Engineer: The target is kynurenine formamidase (BNA7) from Scheffersomyces stipitis: MSEKIVFYGKEQLQRIRIFNYSESNDKTLIVLHGGGWRDPRNSYNDFEDMANYILEEKKATNINIIGIDYRLSPFIKHPVHLIDVLTAFRYILENYKTGQLSIVGHSVGATLLLEILNYVEIIQTGLEQLETSEPSIEELQTLFDFISKNLTFKTMYFLDGIYDVRALLEEYPSYDFFVKSAFVSTVAIEEASQLSWKQHNEAFKIAVDKYEILHSLEDELLSLNQPKLFAKYLQDRKIECSFRTGNWGEHEQVYRSQAVSEHVLQNM

The starting binder is a nanobody: EVQLVESGGGLVQPGGSLRLSCAASGFTFSEYYMSWVRQAPGKGLEWVAVISSDGSRTEYVDSVKGRFTISRDNAKKSLYLQMNSLRAEDTAVYYCARYGDWMTREYFDSRGQGTLVTVSS

Predicted structure:
Amino acid sequence: MSEKIVFYGKEQLQRIRIFNYSESNDKTLIVLHGGGWRDPRNSYNDFEDMANYILEEKKATNINIIGIDYRLSPFIKHPVHLIDVLTAFRYILENYKTGQLSIVGHSVGATLLLEILNYVEIIQTGLEQLETSEPSIEELQTLFDFISKNLTFKTMYFLDGIYDVRALLEEYPSYDFFVKSAFVSTVAIEEASQLSWKQHNEAFKIAVDKYEILHSLEDELLSLNQPKLFAKYLQDRKIECSFRTGNWGEHEQVYRSQAVSEHVLQNM
Amino acid sequence: EVQLVESGGGLVQPGGSLRLSCAASGFTFSEYYMSWVRQAPGKGLEWVAVISSDGSRTEYVDSVKGRFTISRDNAKKSLYLQMNSLRAEDTAVYYCARYGDWMTREYFDSRGQGTLVTVSS
Repeated sequence: MSEKIVFYGKEQLQRIRIFNYSESNDKTLIVLHGGGWRDPRNSYNDFEDMANYILEEKKATNINIIGIDYRLSPFIKHPVHLIDVLTAFRYILENYKTGQLSIVGHSVGATLLLEILNYVEIIQTGLEQLETSEPSIEELQTLFDFISKNLTFKTMYFLDGIYDVRALLEEYPSYDFFVKSAFVSTVAIEEASQLSWKQHNEAFKIAVDKYEILHSLEDELLSLNQPKLFAKYLQDRKIECSFRTGNWGEHEQVYRSQAVSEHVLQNM
Repeated sequence: EVQLVESGGGLVQPGGSLRLSCAASGFTFSEYYMSWVRQAPGKGLEWVAVISSDGSRTEYVDSVKGRFTISRDNAKKSLYLQMNSLRAEDTAVYYCARYGDWMTREYFDSRGQGTLVTVSS
């Protein structure tokens, strides 16, 4: 595996790790870490064990693995994490032949995957609530135009995710401290949650062939309530998804499970 | 074992300045975000400022923006808080704190014994 780091922006956390790459590979797996929008100890390296399992232990051929880091709260607020993730995707798609693209999001990484499905409205509404001059309207439109034309996914894997922040805070009121660190206000939290869950006849902004929901039964931080809510949301939209559970360790261990890595490898 | 030792507190008149220092040991200082938190008499803990591991990012509670500056020296394993234009409401015990994982309710998983700052005429 490679230690190659490439920057998609000016800030230290606006970076990706190339675990491996060949332009002849016809699949690419993106890995997106969690950490409550704020924990600098969570990074693309959370997925080192998954990458090692796929590349070194199973010796899978034809697969690239690339990890995304993004800027963290409290230094930035929603929707800047999502803007960074989309900017990273533009960089990847401009500079690498990815073939068929799949993504794993853990915890808040899964939250970001859900937000990608309706990114335009989420980002526009979120930016209205920040007092910021960046990105400019022109920069944002350029990014949106690129993403709408170029980003599709074969499979999205949602691993021990947070999907409905309002329901999270109702179930775990004590989690408010990290949520409030990531959003400028309670109103911003409610709007982001509502926009992610908006019922429409409209298709999502990003095409996704398969939705895979994974949740460890040993997760000490998140009950099955979150993945059940997301599975029901997809079902109500007539979107088929796989929902799997297993004994895959605690919240910060699930992405190190060989069983999880094997499932990801088999379903790409 | 994590050790954080604050110094530099004292009595100061309104409008005055103080510089707090914190010596860190027992962990790889350069790998952690660090914070100052304070506790005013009869109040709970309030975060004051946070600084990223390499020092490139800082954030402050609104009541101290423009008056306080957090900084660090990773070579000396030291954290600092420059406090200017002090007000009576800044009176508190100030703690040097290591930023915890994202599930830590306070902004820290370790703190020192604190140093008292009293702003009074």

Where does it sit?

Analyst: All structures and binding effects here are computed estimates, not measurements. The binder's CDR3 loop places Trp102 among target Gly35, Gly36, Phe178, Leu221 and His251, and Tyr99 against target Arg38. CDR2 covers target Pro74 and Phe75.

Engineer: What about changing the binder's glutamate 59 to tyrosine, aspartate 101 to serine, threonine 104 to aspartate and glutamate 106 to serine?

Analyst: The predicted effect is positive, making this mutant the running best. Tyr59 keeps target Pro74 and Phe75 and adds Lys77, while Ser101 hydrogen-bonds to target Asp39. Removing a negative charge beside that aspartate may help, though no change is isolated.

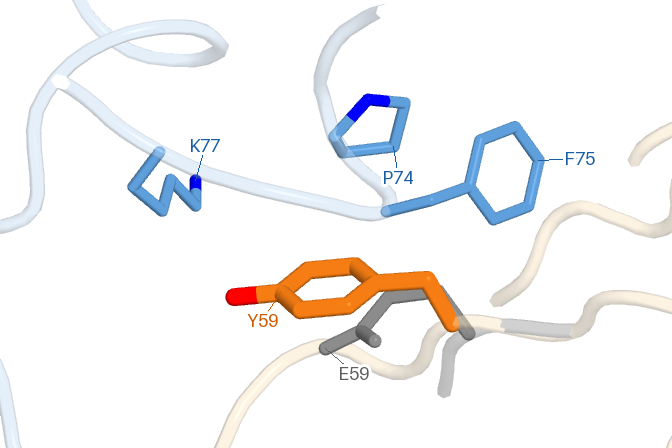
Glutamate 59 to tyrosine, old side chain gray and new orange, with target Pro74, Phe75 and Lys77 in blue. In every panel, a dashed line is a polar contact in that particular model; the text counts only contacts that most of the models share.

Engineer: Tyrosine 59 to aspartate, arginine 105 to lysine and tyrosine 107 to tryptophan?

Analyst: This mutant underperforms in silico and is dropped. Asp59 keeps only target Phe75, Lys105 lacks arginine's hydrogen bond to the target's Glu220 backbone, and Trp107 merely grazes target Phe177, where tyrosine rested.

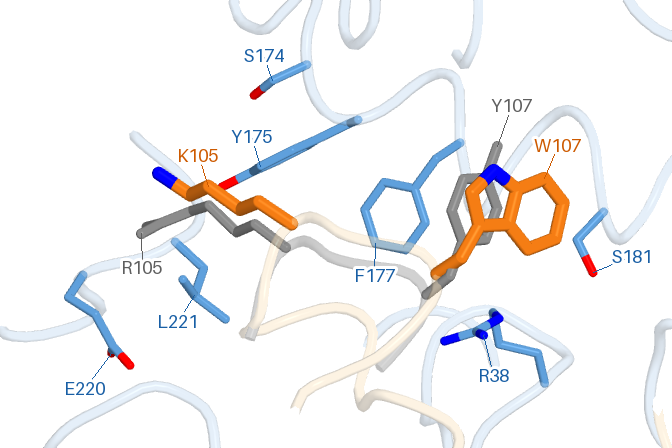
Arginine 105 to lysine and tyrosine 107 to tryptophan, with target Tyr175, Phe177 and Glu220.

Engineer: Tyrosine 33 to tryptophan, tyrosine 99 to glutamate, serine 101 to glutamate, arginine 105 to valine and tyrosine 107 to methionine?

Analyst: A predicted loss, so the running best stands. The binder shifts. Trp33 reaches more residues and Glu99 forms a salt bridge with target Arg38, but the hydrogen bonds from binder positions 101 and 105 disappear, as does packing against target Phe177.

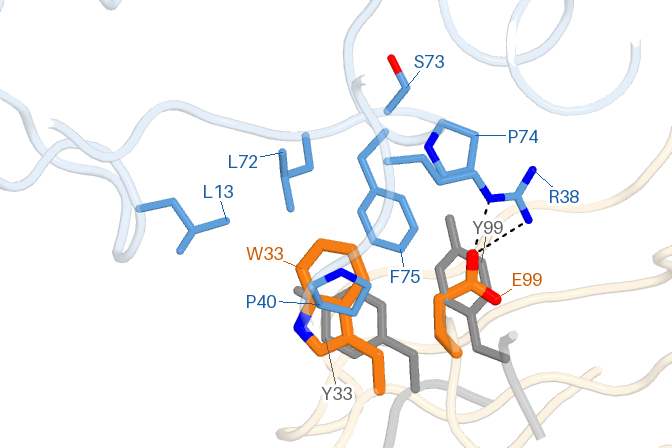
Tyrosine 99 to glutamate and tyrosine 33 to tryptophan, with target Arg38, Pro40 and Phe75.

Engineer: Serine 52 to asparagine, tyrosine 59 to aspartate, aspartate 104 to threonine, arginine 105 to lysine and tyrosine 107 to tryptophan?

Analyst: Slightly superior by the score, this becomes the running best. Three of these changes lost together earlier, so Asn52, Thr104 or both apparently compensate. Asn52 lies against target Phe75, which serine hardly reached, and Thr104 brushes target Phe177.

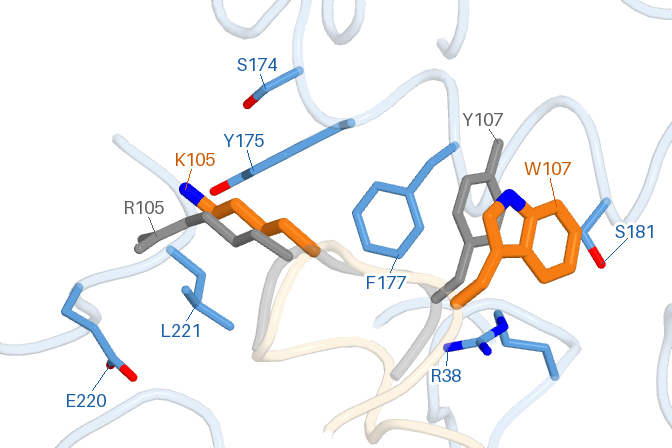
Arginine 105 to lysine and tyrosine 107 to tryptophan, with target Arg38, Tyr175 and Phe177.

Engineer: Valine 50 to tyrosine, isoleucine 51 to tryptophan, lysine 105 to threonine, serine 106 to leucine and aspartate 109 to glutamine?

Analyst: The predicted effect is strongly negative, and nothing is kept. The binder cannot be placed reliably. Large rings may crowd target Phe75, where Val50 fitted, and glutamine cannot reproduce Asp109's salt bridge to target Arg41.

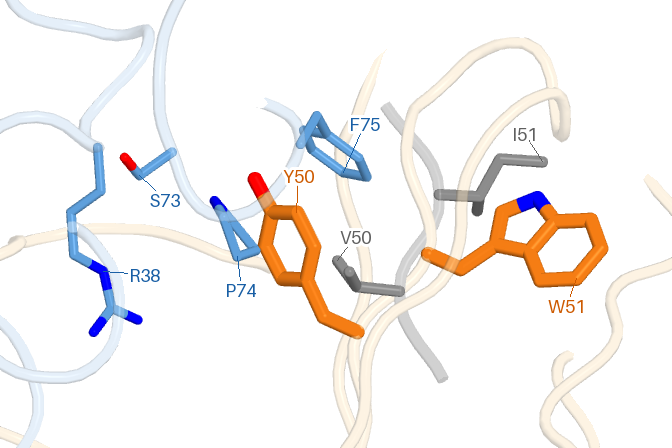
Valine 50 to tyrosine and isoleucine 51 to tryptophan, with target Pro74 and Phe75.

Engineer: Tyrosine 33 to threonine, tyrosine 99 to tryptophan, tryptophan 102 to histidine and tryptophan 107 to glutamine?

Analyst: Far inferior by the score, it is discarded. Its placement is uncertain, but histidine probably underfills Trp102's pocket, and threonine lacks the ring that Tyr33 laid against target Pro40 and Phe75.

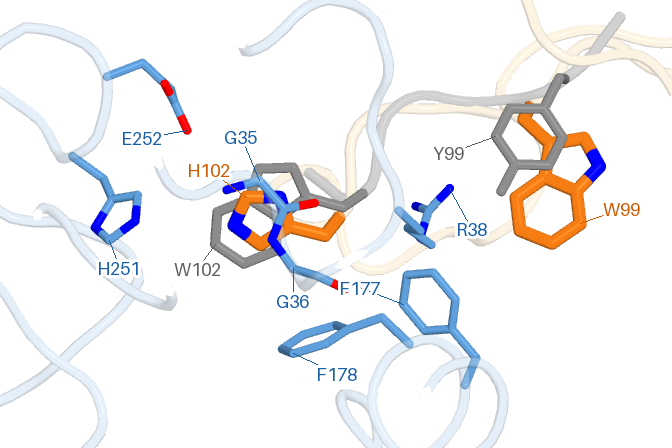
Tryptophan 102 to histidine and tyrosine 99 to tryptophan, with target Arg38, Phe178 and His251.

Engineer: Serine 53 to glutamine, methionine 103 to lysine, threonine 104 to glutamate, serine 106 to threonine and serine 110 to tyrosine?

Analyst: A large predicted gain, and all five carry forward. Lys103 leans on target Leu221 as methionine did, Gln53 skims target Pro40, and Trp102 trades packing against target Arg38 and Asp39 for Tyr175. These modest differences do not explain the gain's size.

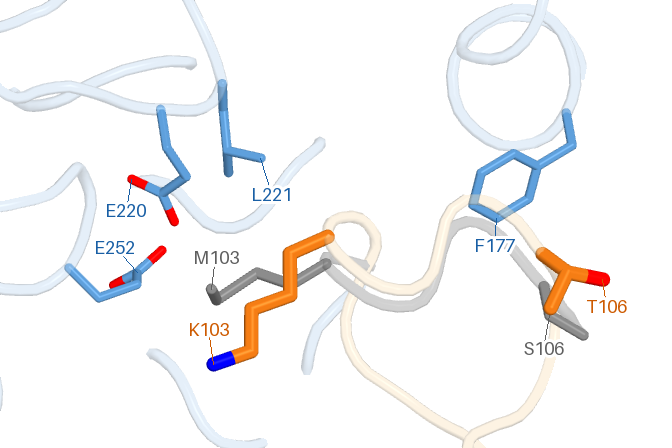
Methionine 103 to lysine and serine 106 to threonine, with target Phe177 and Leu221.

Engineer: Valine 50 to methionine, arginine 98 to glutamine and tyrosine 99 to methionine?

Analyst: It underperforms badly in silico and is dropped, with no dependable pose. Methionine probably cannot replace Tyr99's ring and hydrogen bonds at target Arg38, although either other change could contribute.

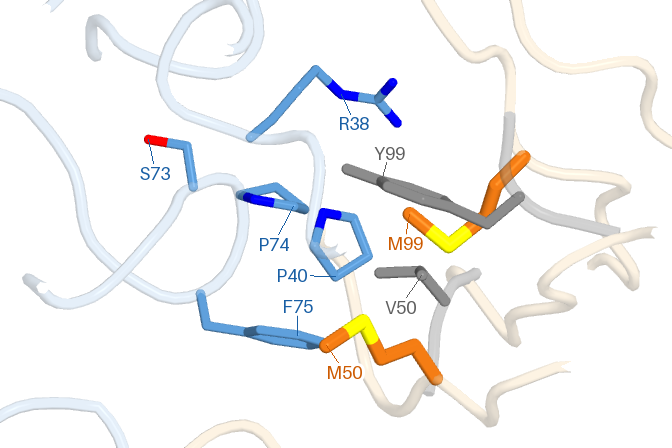
Tyrosine 99 to methionine and valine 50 to methionine, with target Arg38, Pro40 and Phe75.

Engineer: Tyrosine 99 to methionine, glycine 100 to glutamate, tryptophan 102 to phenylalanine and lysine 105 to tryptophan?

Analyst: A large predicted loss leaves the running best in place. The pose is again uncertain. Beyond losing Tyr99, the mutant shrinks the pocket-filling ring and adds a side chain where Gly100's backbone bonded to target Arg38; each could spoil the fit.

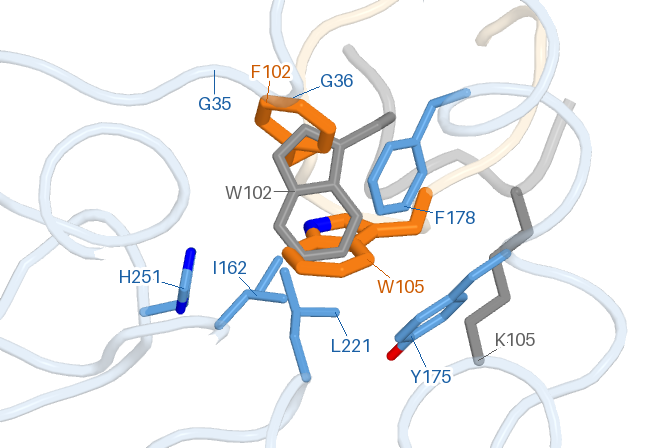
Tryptophan 102 to phenylalanine and lysine 105 to tryptophan, with target Tyr175, Phe178 and His251.

Engineer: Serine 30 to aspartate, serine 56 to glutamate, arginine 57 to lysine and lysine 105 to arginine?

Analyst: This outperforms the running best in silico and replaces it. Arg105 adds a hydrogen bond to target Tyr175, a possible contributor, while Lys57 preserves the salt bridge to target Glu11. Neither new acid makes lasting contact.

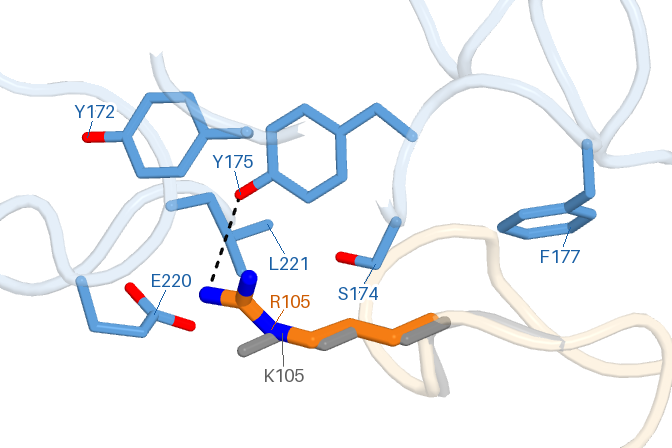
Lysine 105 to arginine, with target Tyr175 and Glu220.

Engineer: Serine 35 to threonine and valine 50 to isoleucine?

Analyst: The predicted effect is about neutral, so neither is kept. Ile50 covers target Pro74 and Phe75 as valine does, and Thr35 stays off the interface.

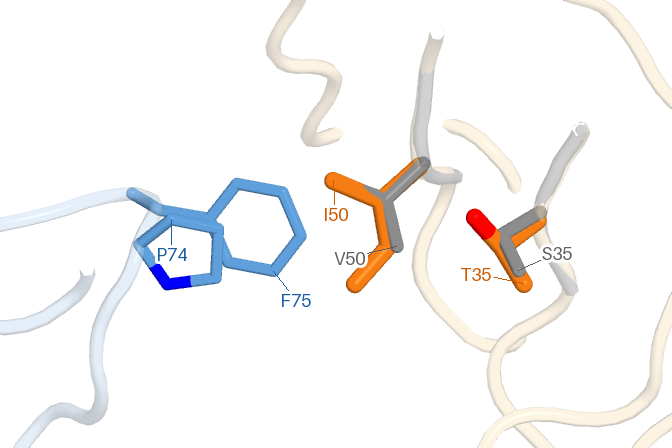
Valine 50 to isoleucine and serine 35 to threonine, with target Pro74 and Phe75.

Engineer: Serine 35 to threonine with arginine 98 to threonine?

Analyst: That pair is far inferior by the score and is rejected. Neither position steadily touches the target, so contacts explain little. Since Thr35 was just tolerated, losing Arg98 is the likelier cause; it may support CDR3's shape.

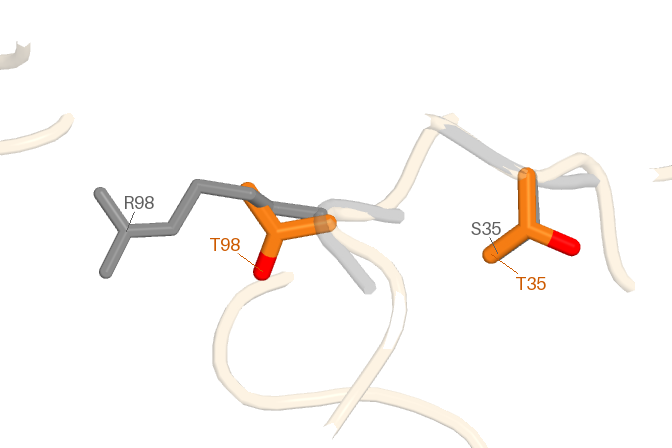
Serine 35 to threonine and arginine 98 to threonine, with no target residue near enough to draw.

Engineer: Serine 35 to threonine with threonine 106 to valine?

Analyst: Roughly level in silico, so the running best stays. Either side chain at 106 only brushes target Phe177, suggesting that the hydroxyl matters little.

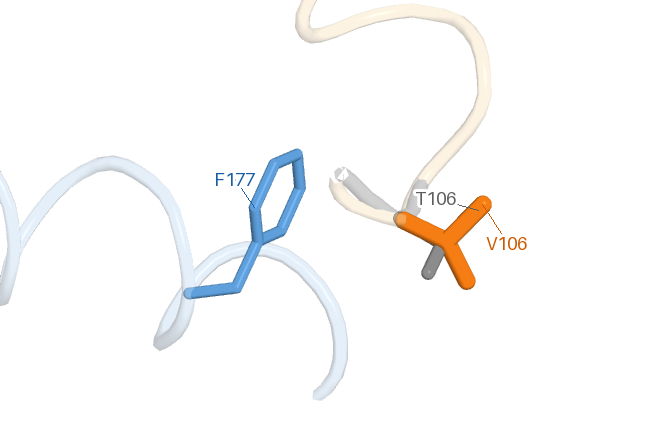
Threonine 106 to valine, with target Phe177.

Engineer: Serine 35 to threonine, glutamine 53 to tyrosine, tyrosine 99 to tryptophan, arginine 105 to lysine and tyrosine 110 to histidine?

Analyst: A predicted gain makes this the running best. Trp99 loses one hydrogen bond to target Arg38 but keeps the one to its backbone, and its larger ring reaches target Pro74. Trp107's backbone also bonds to that arginine. The broader coverage may help, and Trp99 alone probably did not cause the earlier loss alongside His102.

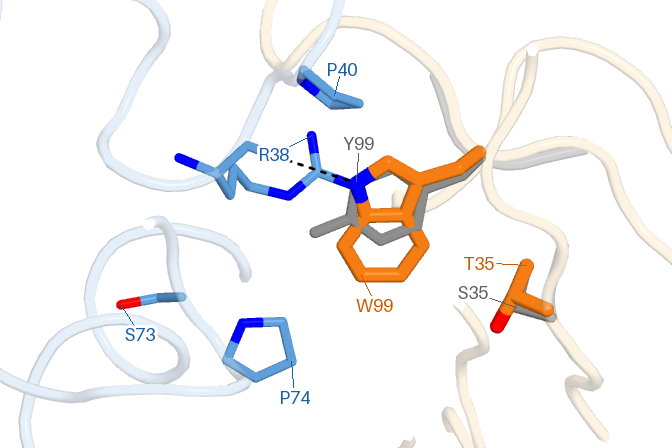
Tyrosine 99 to tryptophan and serine 35 to threonine, with target Arg38, Pro40 and Pro74.

Engineer: Arginine 98 to lysine, lysine 105 to arginine and aspartate 109 to glutamate?

Analyst: About even by the score, and not adopted. Every charge is preserved. Arg105 hydrogen-bonds to target Tyr175 and the Glu220 backbone, yet the mutant shows no net benefit.

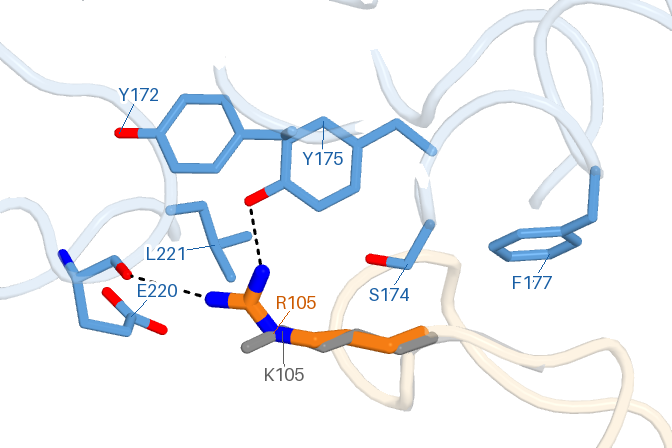
Lysine 105 to arginine, with target Tyr175 and Glu220.

Engineer: Histidine 110 to proline alone?

Analyst: The predicted effect is strongly negative, so histidine stays. Neither residue holds the target, but proline restricts the backbone and may distort CDR3. Consistent with that, Trp99 loses target Pro40 and Trp102 loses target Gly35, although Lys103 gains a salt bridge to target Asp39.

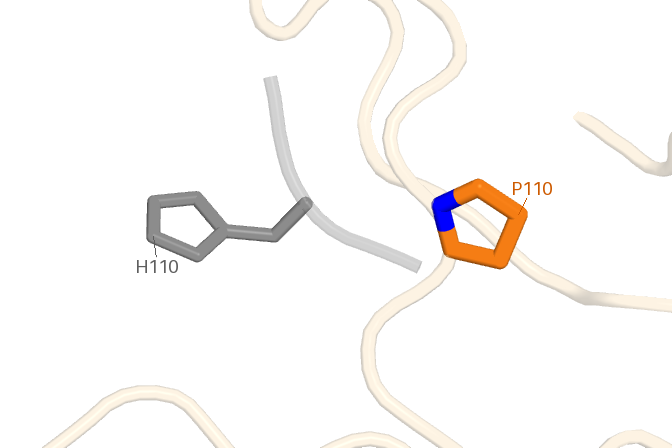
Histidine 110 to proline, the old binder laid onto the new pose, with no target residue near enough to draw.

Engineer: Lysine 105 to arginine and tryptophan 107 to tyrosine?

Analyst: A slight predicted loss, and neither is retained. Tyr107 keeps the contacts with target Arg38 and Phe177, and Arg105 adds a bond to the target's Glu220 backbone, so the contacts leave the dip unexplained.

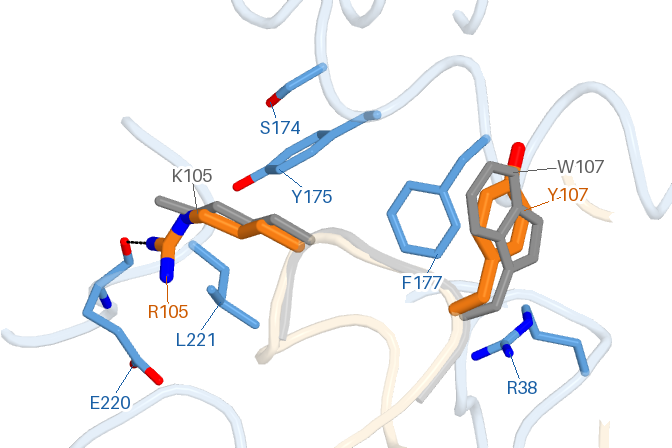
Lysine 105 to arginine and tryptophan 107 to tyrosine, with target Arg38, Phe177 and Glu220.

Engineer: Which design is best overall?

Analyst: The mutant that brought in Tyr53 and Trp99 together, far superior to the start by the score and with a confidently predicted interface: EVQLVESGGGLVQPGGSLRLSCAASGFTFDEYYMTWVRQAPGKGLEWVAVINYDGEKTDYVDSVKGRFTISRDNAKKSLYLQMNSLRAEDTAVYYCARWGSWKEKTWFDHRGQGTLVTVSS

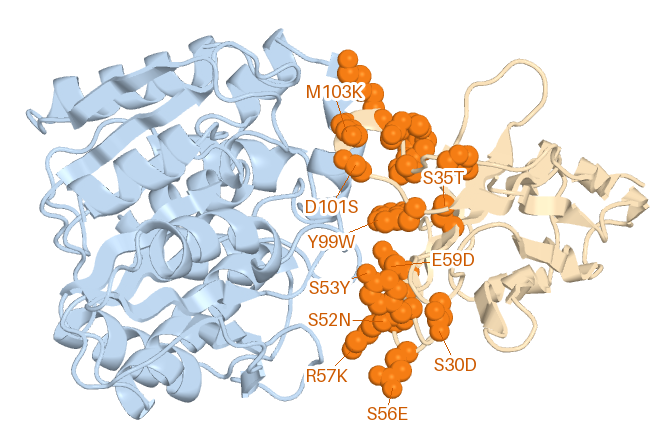
The final complex, target pale blue and binder pale orange, with side chains that differ from the start as orange spheres.

Engineer: What does this target want from a binder?

Analyst: The predictions favor tryptophan at binder position 102, filling the pocket lined by target Gly35, Gly36, Phe178 and His251, and a hydrogen-bonding aromatic at 99 against target Arg38 and Pro40. Between them, small Gly100 and Ser101 bond to target Arg38 and Asp39. Lysine or arginine at 105 suits target Tyr175, Lys103 meets target Leu221, and an aromatic at 107 covers target Phe177. Around target Phe75, they favor binder Tyr33, Asn52, valine or isoleucine at 50, and a positive charge at 57 facing target Glu11.

They argue against proline at binder position 110 and, less directly because the changes came in groups, against uncharged residues at 98, nonaromatic ones at 99, smaller rings at 102 and bulky rings at 50 and 51.